Side-chain replacements in a nanobody against an HxlR-type protein

The starting design is a nanobody modelled against the helices of a bacterial HTH hxlR-type domain-containing protein, with all three CDRs and part of its framework in contact. Every structure and change in binding described here is computed, not measured.

Target: MHTFKGKEYPCCTSLTMGVIGGKWKTVIIYHLIEGPLRYSELRKQMPSVTERTLSLQLKTLESDGIIDRKVYTTKPPLKVEYMLTDLGKSLIPLINAIADWGRKADEV

Starting nanobody: DVQLQASGGGSVQAGGSLRLSCVASQNISSMALLGWYRQVPGSQRERVALIKLGEIEYAGSVEGRFTISRDNAKNSIYLQMNNLKPEDSAVYYCRAANVDDYWGQGTQVTVSS

Residues are numbered sequentially along each chain, not by an antibody scheme. The binder's Leu33 and Leu53 rest on the target's Ile33, with Leu53 also reaching target Tyr30 and Asn96. The target's loop residue Glu34 forms salt bridges with binder Arg47 and Lys52, while binder Asn98 and Val99 lie against target Pro93. Each variant is made from the baseline, the best design so far, and compared with it.

Is L53I/V99E predicted to outperform the baseline? No, it is on par, and the baseline stays. In CDR2, binder Ile53 still covers target Tyr30 and Ile33, trading Asn96 for Ile95. In CDR3, residue 99 shifts from target Pro93 to Ser90. Contacts are exchanged, apparently without net gain.

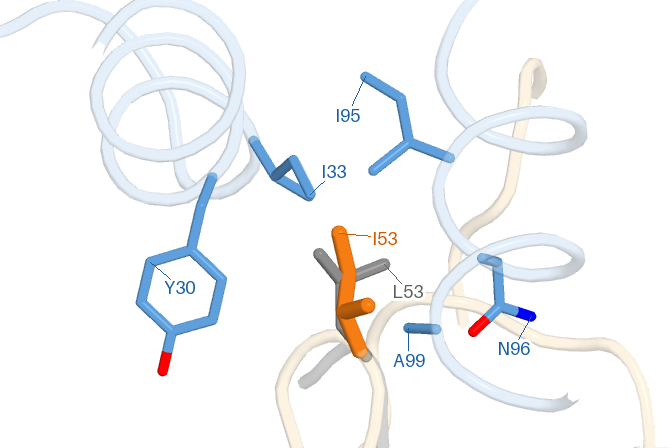
L53I near target Tyr30, Ile33, Ile95 and Asn96, with the old side chain gray, the new one orange and target residues blue. Each close-up shows one of several predicted models, with close polar atoms joined by dashes; the text goes by what most predictions agree on, which may be fewer bonds.

After M31Q/R95Y, does the modelled binder hold the target more or less avidly? Far less avidly, it seems, and the variant cannot be placed reliably. Binder Met31 in CDR1 only grazes target Asn96, but Arg95 in CDR3 hydrogen-bonds to the backbone of target Glu34. Tyrosine may be unable to keep that bond, though either replacement could be responsible.

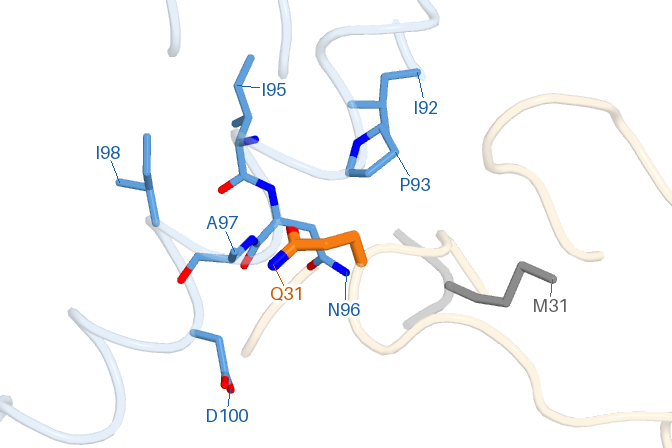
M31Q near target Pro93 and Asn96, with the variant laid onto the earlier pose.

Does L53H/E55Y make a better predicted binder? No, a worse one, with an uncertain pose. Binder Glu55 in CDR2 hardly meets target Tyr30, whereas Leu53 fills a largely nonpolar patch. A polar, rigid histidine may suit that patch poorly, but the added tyrosine could also matter.

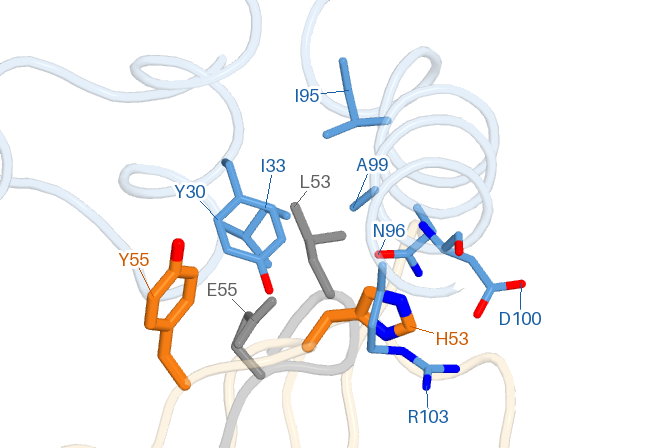
L53H/E55Y near target Tyr30, Ile33 and Asn96.

Does L50I/L53E weaken or strengthen predicted binding? It weakens it greatly, leaving no dependable pose. The change at binder Leu50, which lies against target Glu34, is conservative. The likelier cost is putting a carboxylate against target Tyr30 and Ile33, where it would shed water with little compensation.

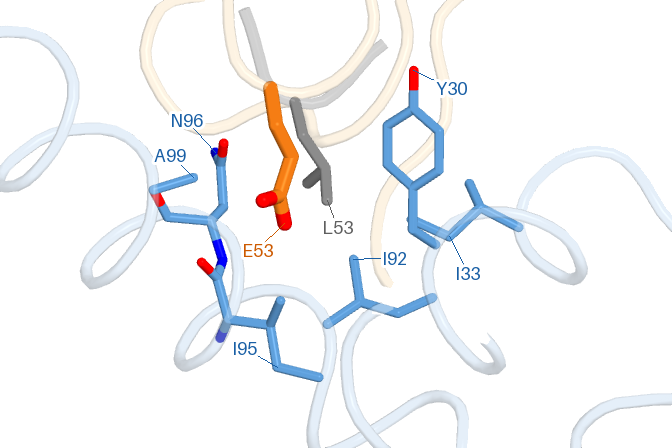
L53E near target Tyr30, Ile33 and Ile95, superimposed on the earlier pose.

Is computed binding preserved, improved or reduced following L33R/E57Y? It is sharply reduced, and the placement is unreliable. Binder Leu33 in CDR1 gives target Ile33 a nonpolar partner, and Glu57 in CDR2 hydrogen-bonds to target Tyr30. A long charged chain and a bulky ring could disrupt both contacts.

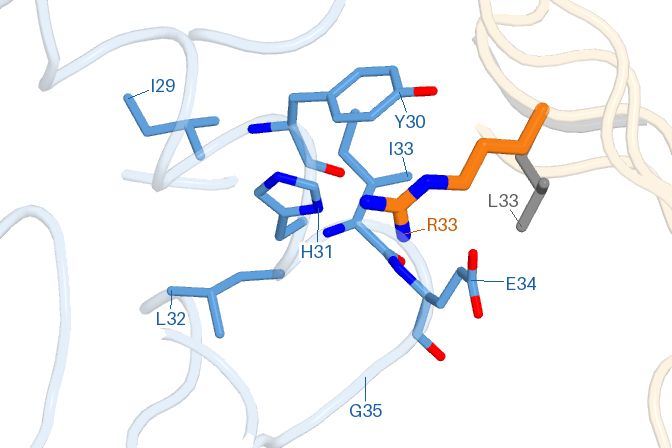
L33R near target Ile33 and Glu34, laid onto the earlier pose.

Is G54F/N98M predicted to bind more strongly? No, much more weakly, with no trustworthy pose. Binder Gly54 just brushes target Arg103, and Asn98 rests on target Pro93. Glycine and asparagine both permit unusual backbone turns, so these larger replacements may distort CDR2 or CDR3.

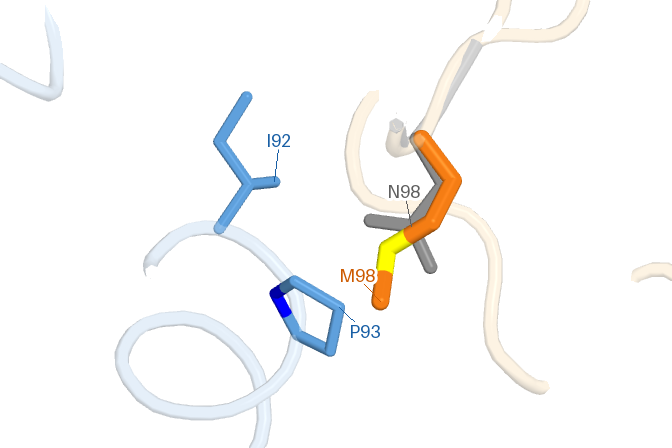
N98M near target Ile92 and Pro93, overlaid on the earlier pose.

Would it be correct to expect L33P to outperform the baseline? No, it performs about equally in the model, so the starting design stands. Proline keeps the nonpolar contact with target Ile33. Binder Ser30, Lys52 and Val99 gain contacts with target Pro93, Ile33 and Asp86, respectively. Binder Ala32 leaves target Asn96, however, and Asn98 and Val99 leave Pro93, so the changes seem to cancel.

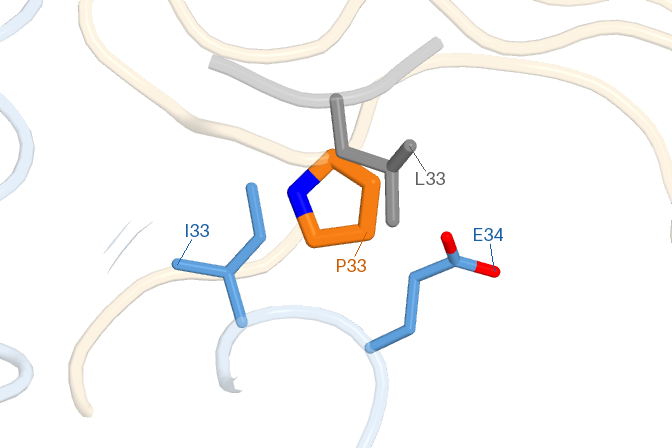
L33P beside target Ile33 and Glu34.

After L33I, is binding expected to be more or less avid? Less avid, and the pose becomes doubtful. Isoleucine is as nonpolar as the leucine that meets target Ile33, so shape is the probable issue. Its branch near the backbone may fit poorly where leucine and proline are accommodated.

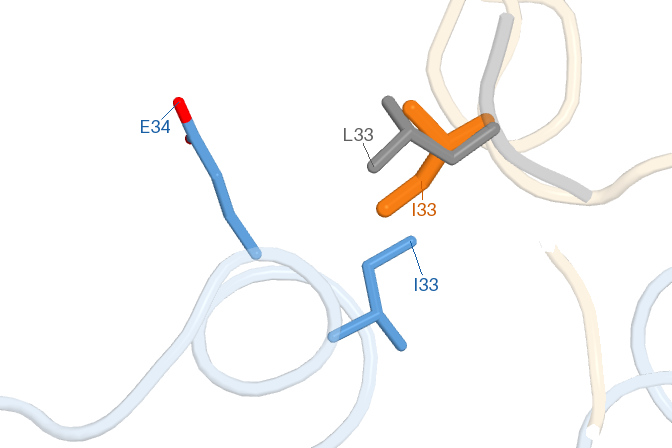
L33I beside target Ile33 and Glu34.

Does S30A/E57Q improve the binder in the model? No, it is about the same and is not kept. Binder residue 30 bonds to target Asn96 through the backbone, which alanine preserves. Binder Gln57 keeps the hydrogen bond to target Tyr30 while removing a negative charge near target Glu34, and binder Arg95 gains packing on Glu34. Relieving the repulsion brings no evident benefit in this pairing.

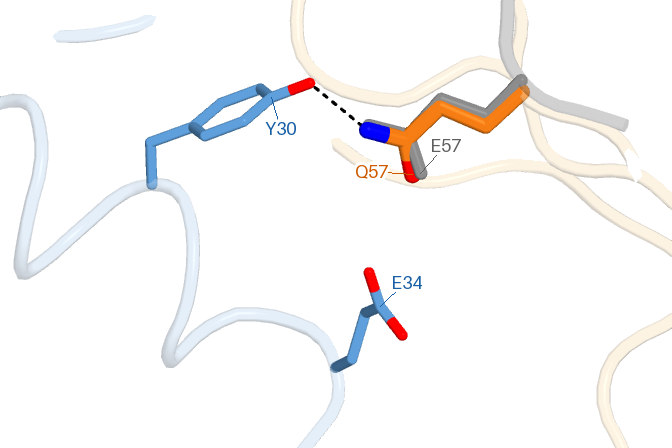
E57Q near target Tyr30 and Glu34.

Does M31I/V99H weaken or strengthen computed binding? It strengthens it, and this variant becomes the baseline. Binder Ile31 only skims target Asn96, as methionine did. Binder His99 trades valine's contact with target Pro93 for a hydrogen bond to Asp86 and packing on Lys89 and Ser90, while binder Arg95 settles against target Glu34. Histidine's fit to this polar stretch of helix is the likelier explanation, though it is not tested alone.

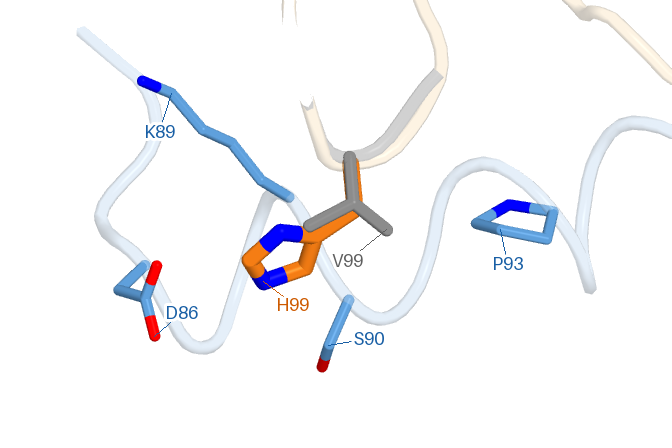
V99H near target Asp86, Lys89, Ser90 and Pro93.

Is predicted binding preserved, improved or reduced following I31L/N98P? It is greatly reduced, with no reliable placement. Binder Ile31 lightly touches target Asn96, and Asn98 now only brushes target Ile92 and Pro93. Such slight contacts do not explain the loss, although proline could bend CDR3 and displace the neighbouring His99.

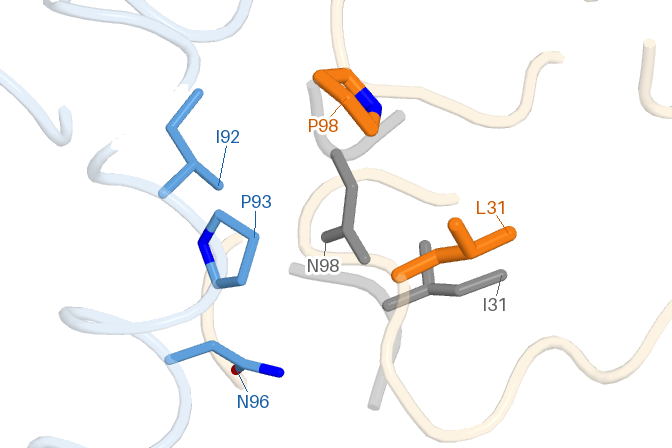
N98P/I31L near target Ile92, Pro93 and Asn96.

Is K52R/L53E expected to bind more tightly? No, far more weakly, and its pose is unresolved. Binder Lys52 in CDR2 lies along target Tyr30 and Ile33 and pairs with Glu34. Arginine keeps the charge but has a broader tip. Glutamate again faces the nonpolar patch, making it the stronger suspect.

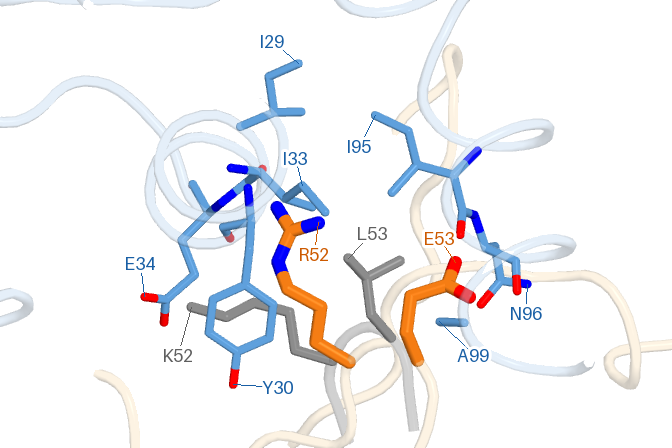
K52R/L53E near target Tyr30, Ile33, Glu34 and Ile95, laid onto the earlier pose.

Is it correct that K52F/N98V beats the baseline in predicted binding? No, it falls far short and cannot be positioned with confidence. Phenylalanine cannot reproduce the lysine's salt bridge to target Glu34, and valine may strain CDR3 near target Pro93. Their separate effects are unknown.

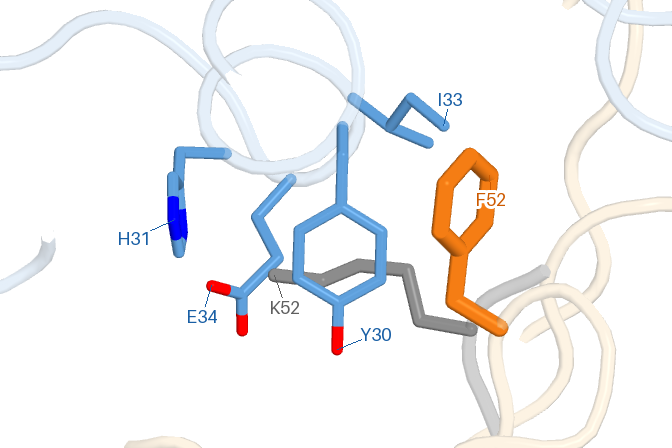
K52F near target Tyr30, Ile33 and Glu34, superimposed on the earlier pose.

After L53F/R95E, does the modelled binder hold on more or less avidly? Much less avidly, without a credible pose. A negative charge replaces the binder arginine that bonds to and lies against target Glu34, inviting repulsion. Phenylalanine may also be too bulky for leucine's place among target Tyr30, Ile33, Ile95 and Asn96.

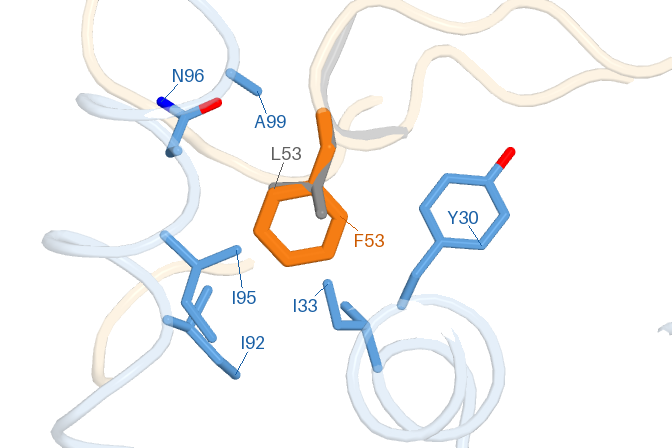
L53F near target Tyr30, Ile33, Ile95 and Asn96, overlaid on the earlier pose.

Does L50I/L53M make a better predicted binder? Yes, and both replacements are carried forward. Binder Ile50 stays against target Glu34, and Met53 meets the same target residues as leucine. Framework Tyr37 gains a hydrogen bond to target Glu34, while binder Glu55 loses its packing on target Tyr30. Flexible, nonpolar methionine may fit the patch more closely, though the credit is shared. Ile50's presence here also points to glutamate as the problem in L50I/L53E.

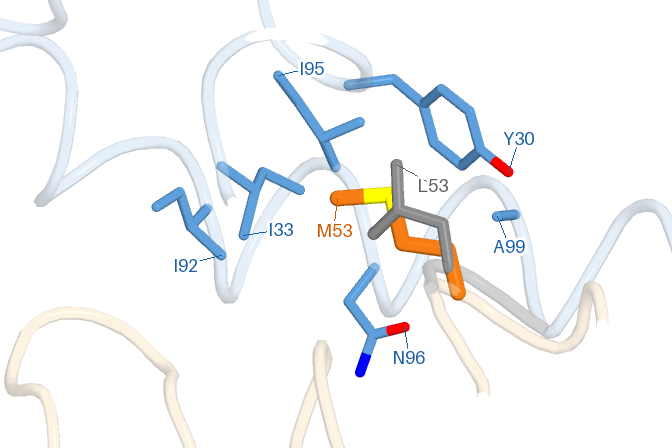
L53M near target Tyr30, Ile33, Ile95 and Asn96.

Does A97I weaken or strengthen predicted binding? It strengthens it and joins the baseline. Binder Ala97 in CDR3 has no consistent contact with the target, whereas isoleucine reaches target Ile33. This replacement comes alone, so the gain belongs to it, probably through burying more nonpolar surface.

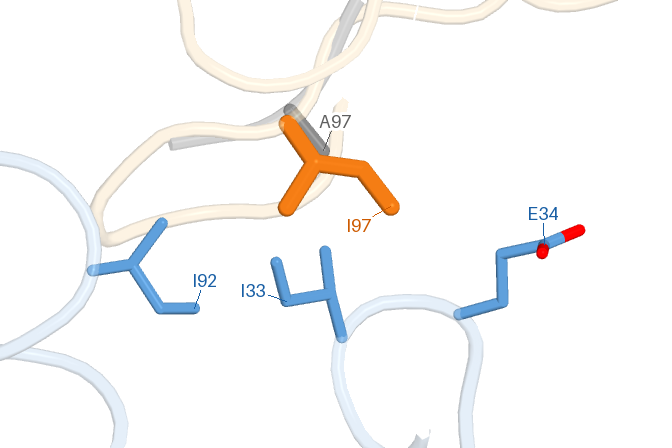
A97I near target Ile33, Glu34 and Ile92.

Is computed binding preserved, improved or reduced following L33K/R95L? It is heavily reduced, with an uncertain placement, so the baseline stays. Lysine brings charge to where binder Leu33 lies against target Ile33 and Glu34. Leucine, meanwhile, cannot supply a side-chain hydrogen bond to the backbone of target Glu34 as binder Arg95 does. Either change could be costly.

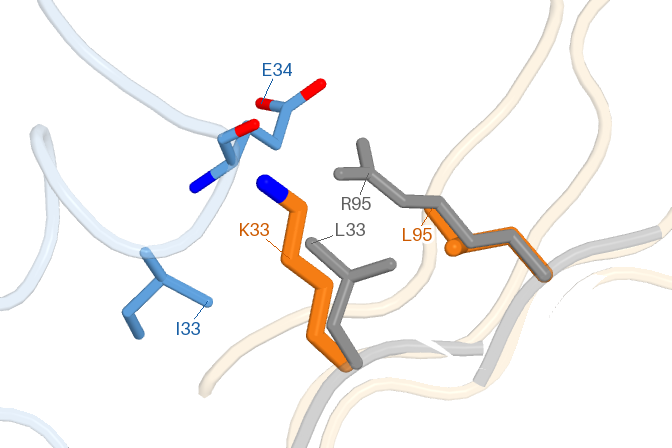
L33K/R95L near target Ile33 and Glu34, laid onto the earlier pose.

The best design carries M31I/L50I/L53M/A97I/V99H. It is predicted to bind far better than the start, with moderate confidence in its interface.

Final nanobody: DVQLQASGGGSVQAGGSLRLSCVASQNISSIALLGWYRQVPGSQRERVAIIKMGEIEYAGSVEGRFTISRDNAKNSIYLQMNNLKPEDSAVYYCRAINHDDYWGQGTQVTVSS

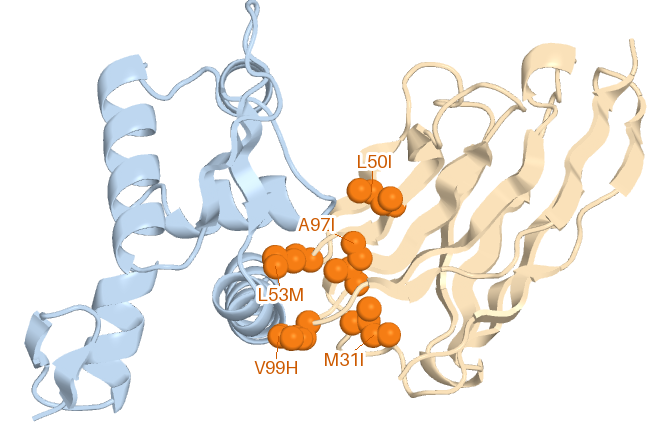
The final complex, with the target pale blue, the binder pale orange and side chains that differ from the start as orange spheres.

The predictions favor nonpolar, well-fitted side chains around the target's Tyr30, Ile33 and Ile95: leucine at binder position 33, methionine at 53 and isoleucine at 97. Around target Glu34, they favor keeping binder Arg47, Lys52 and Arg95 for positive charge and Tyr37 for a hydrogen bond, with Ile50 alongside. Binder His99 suits the polar patch at target Asp86, Lys89 and Ser90. Binder positions 30 and 57 are more forgiving, at least when their hydrogen bonds to target Asn96 and Tyr30 survive.

The predictions disfavor isoleucine at binder position 33. On the less direct evidence of paired replacements, they also argue against charge at binder positions 33 and 53, aromatic rings at 53, and replacing Lys52, Arg95 or Asn98.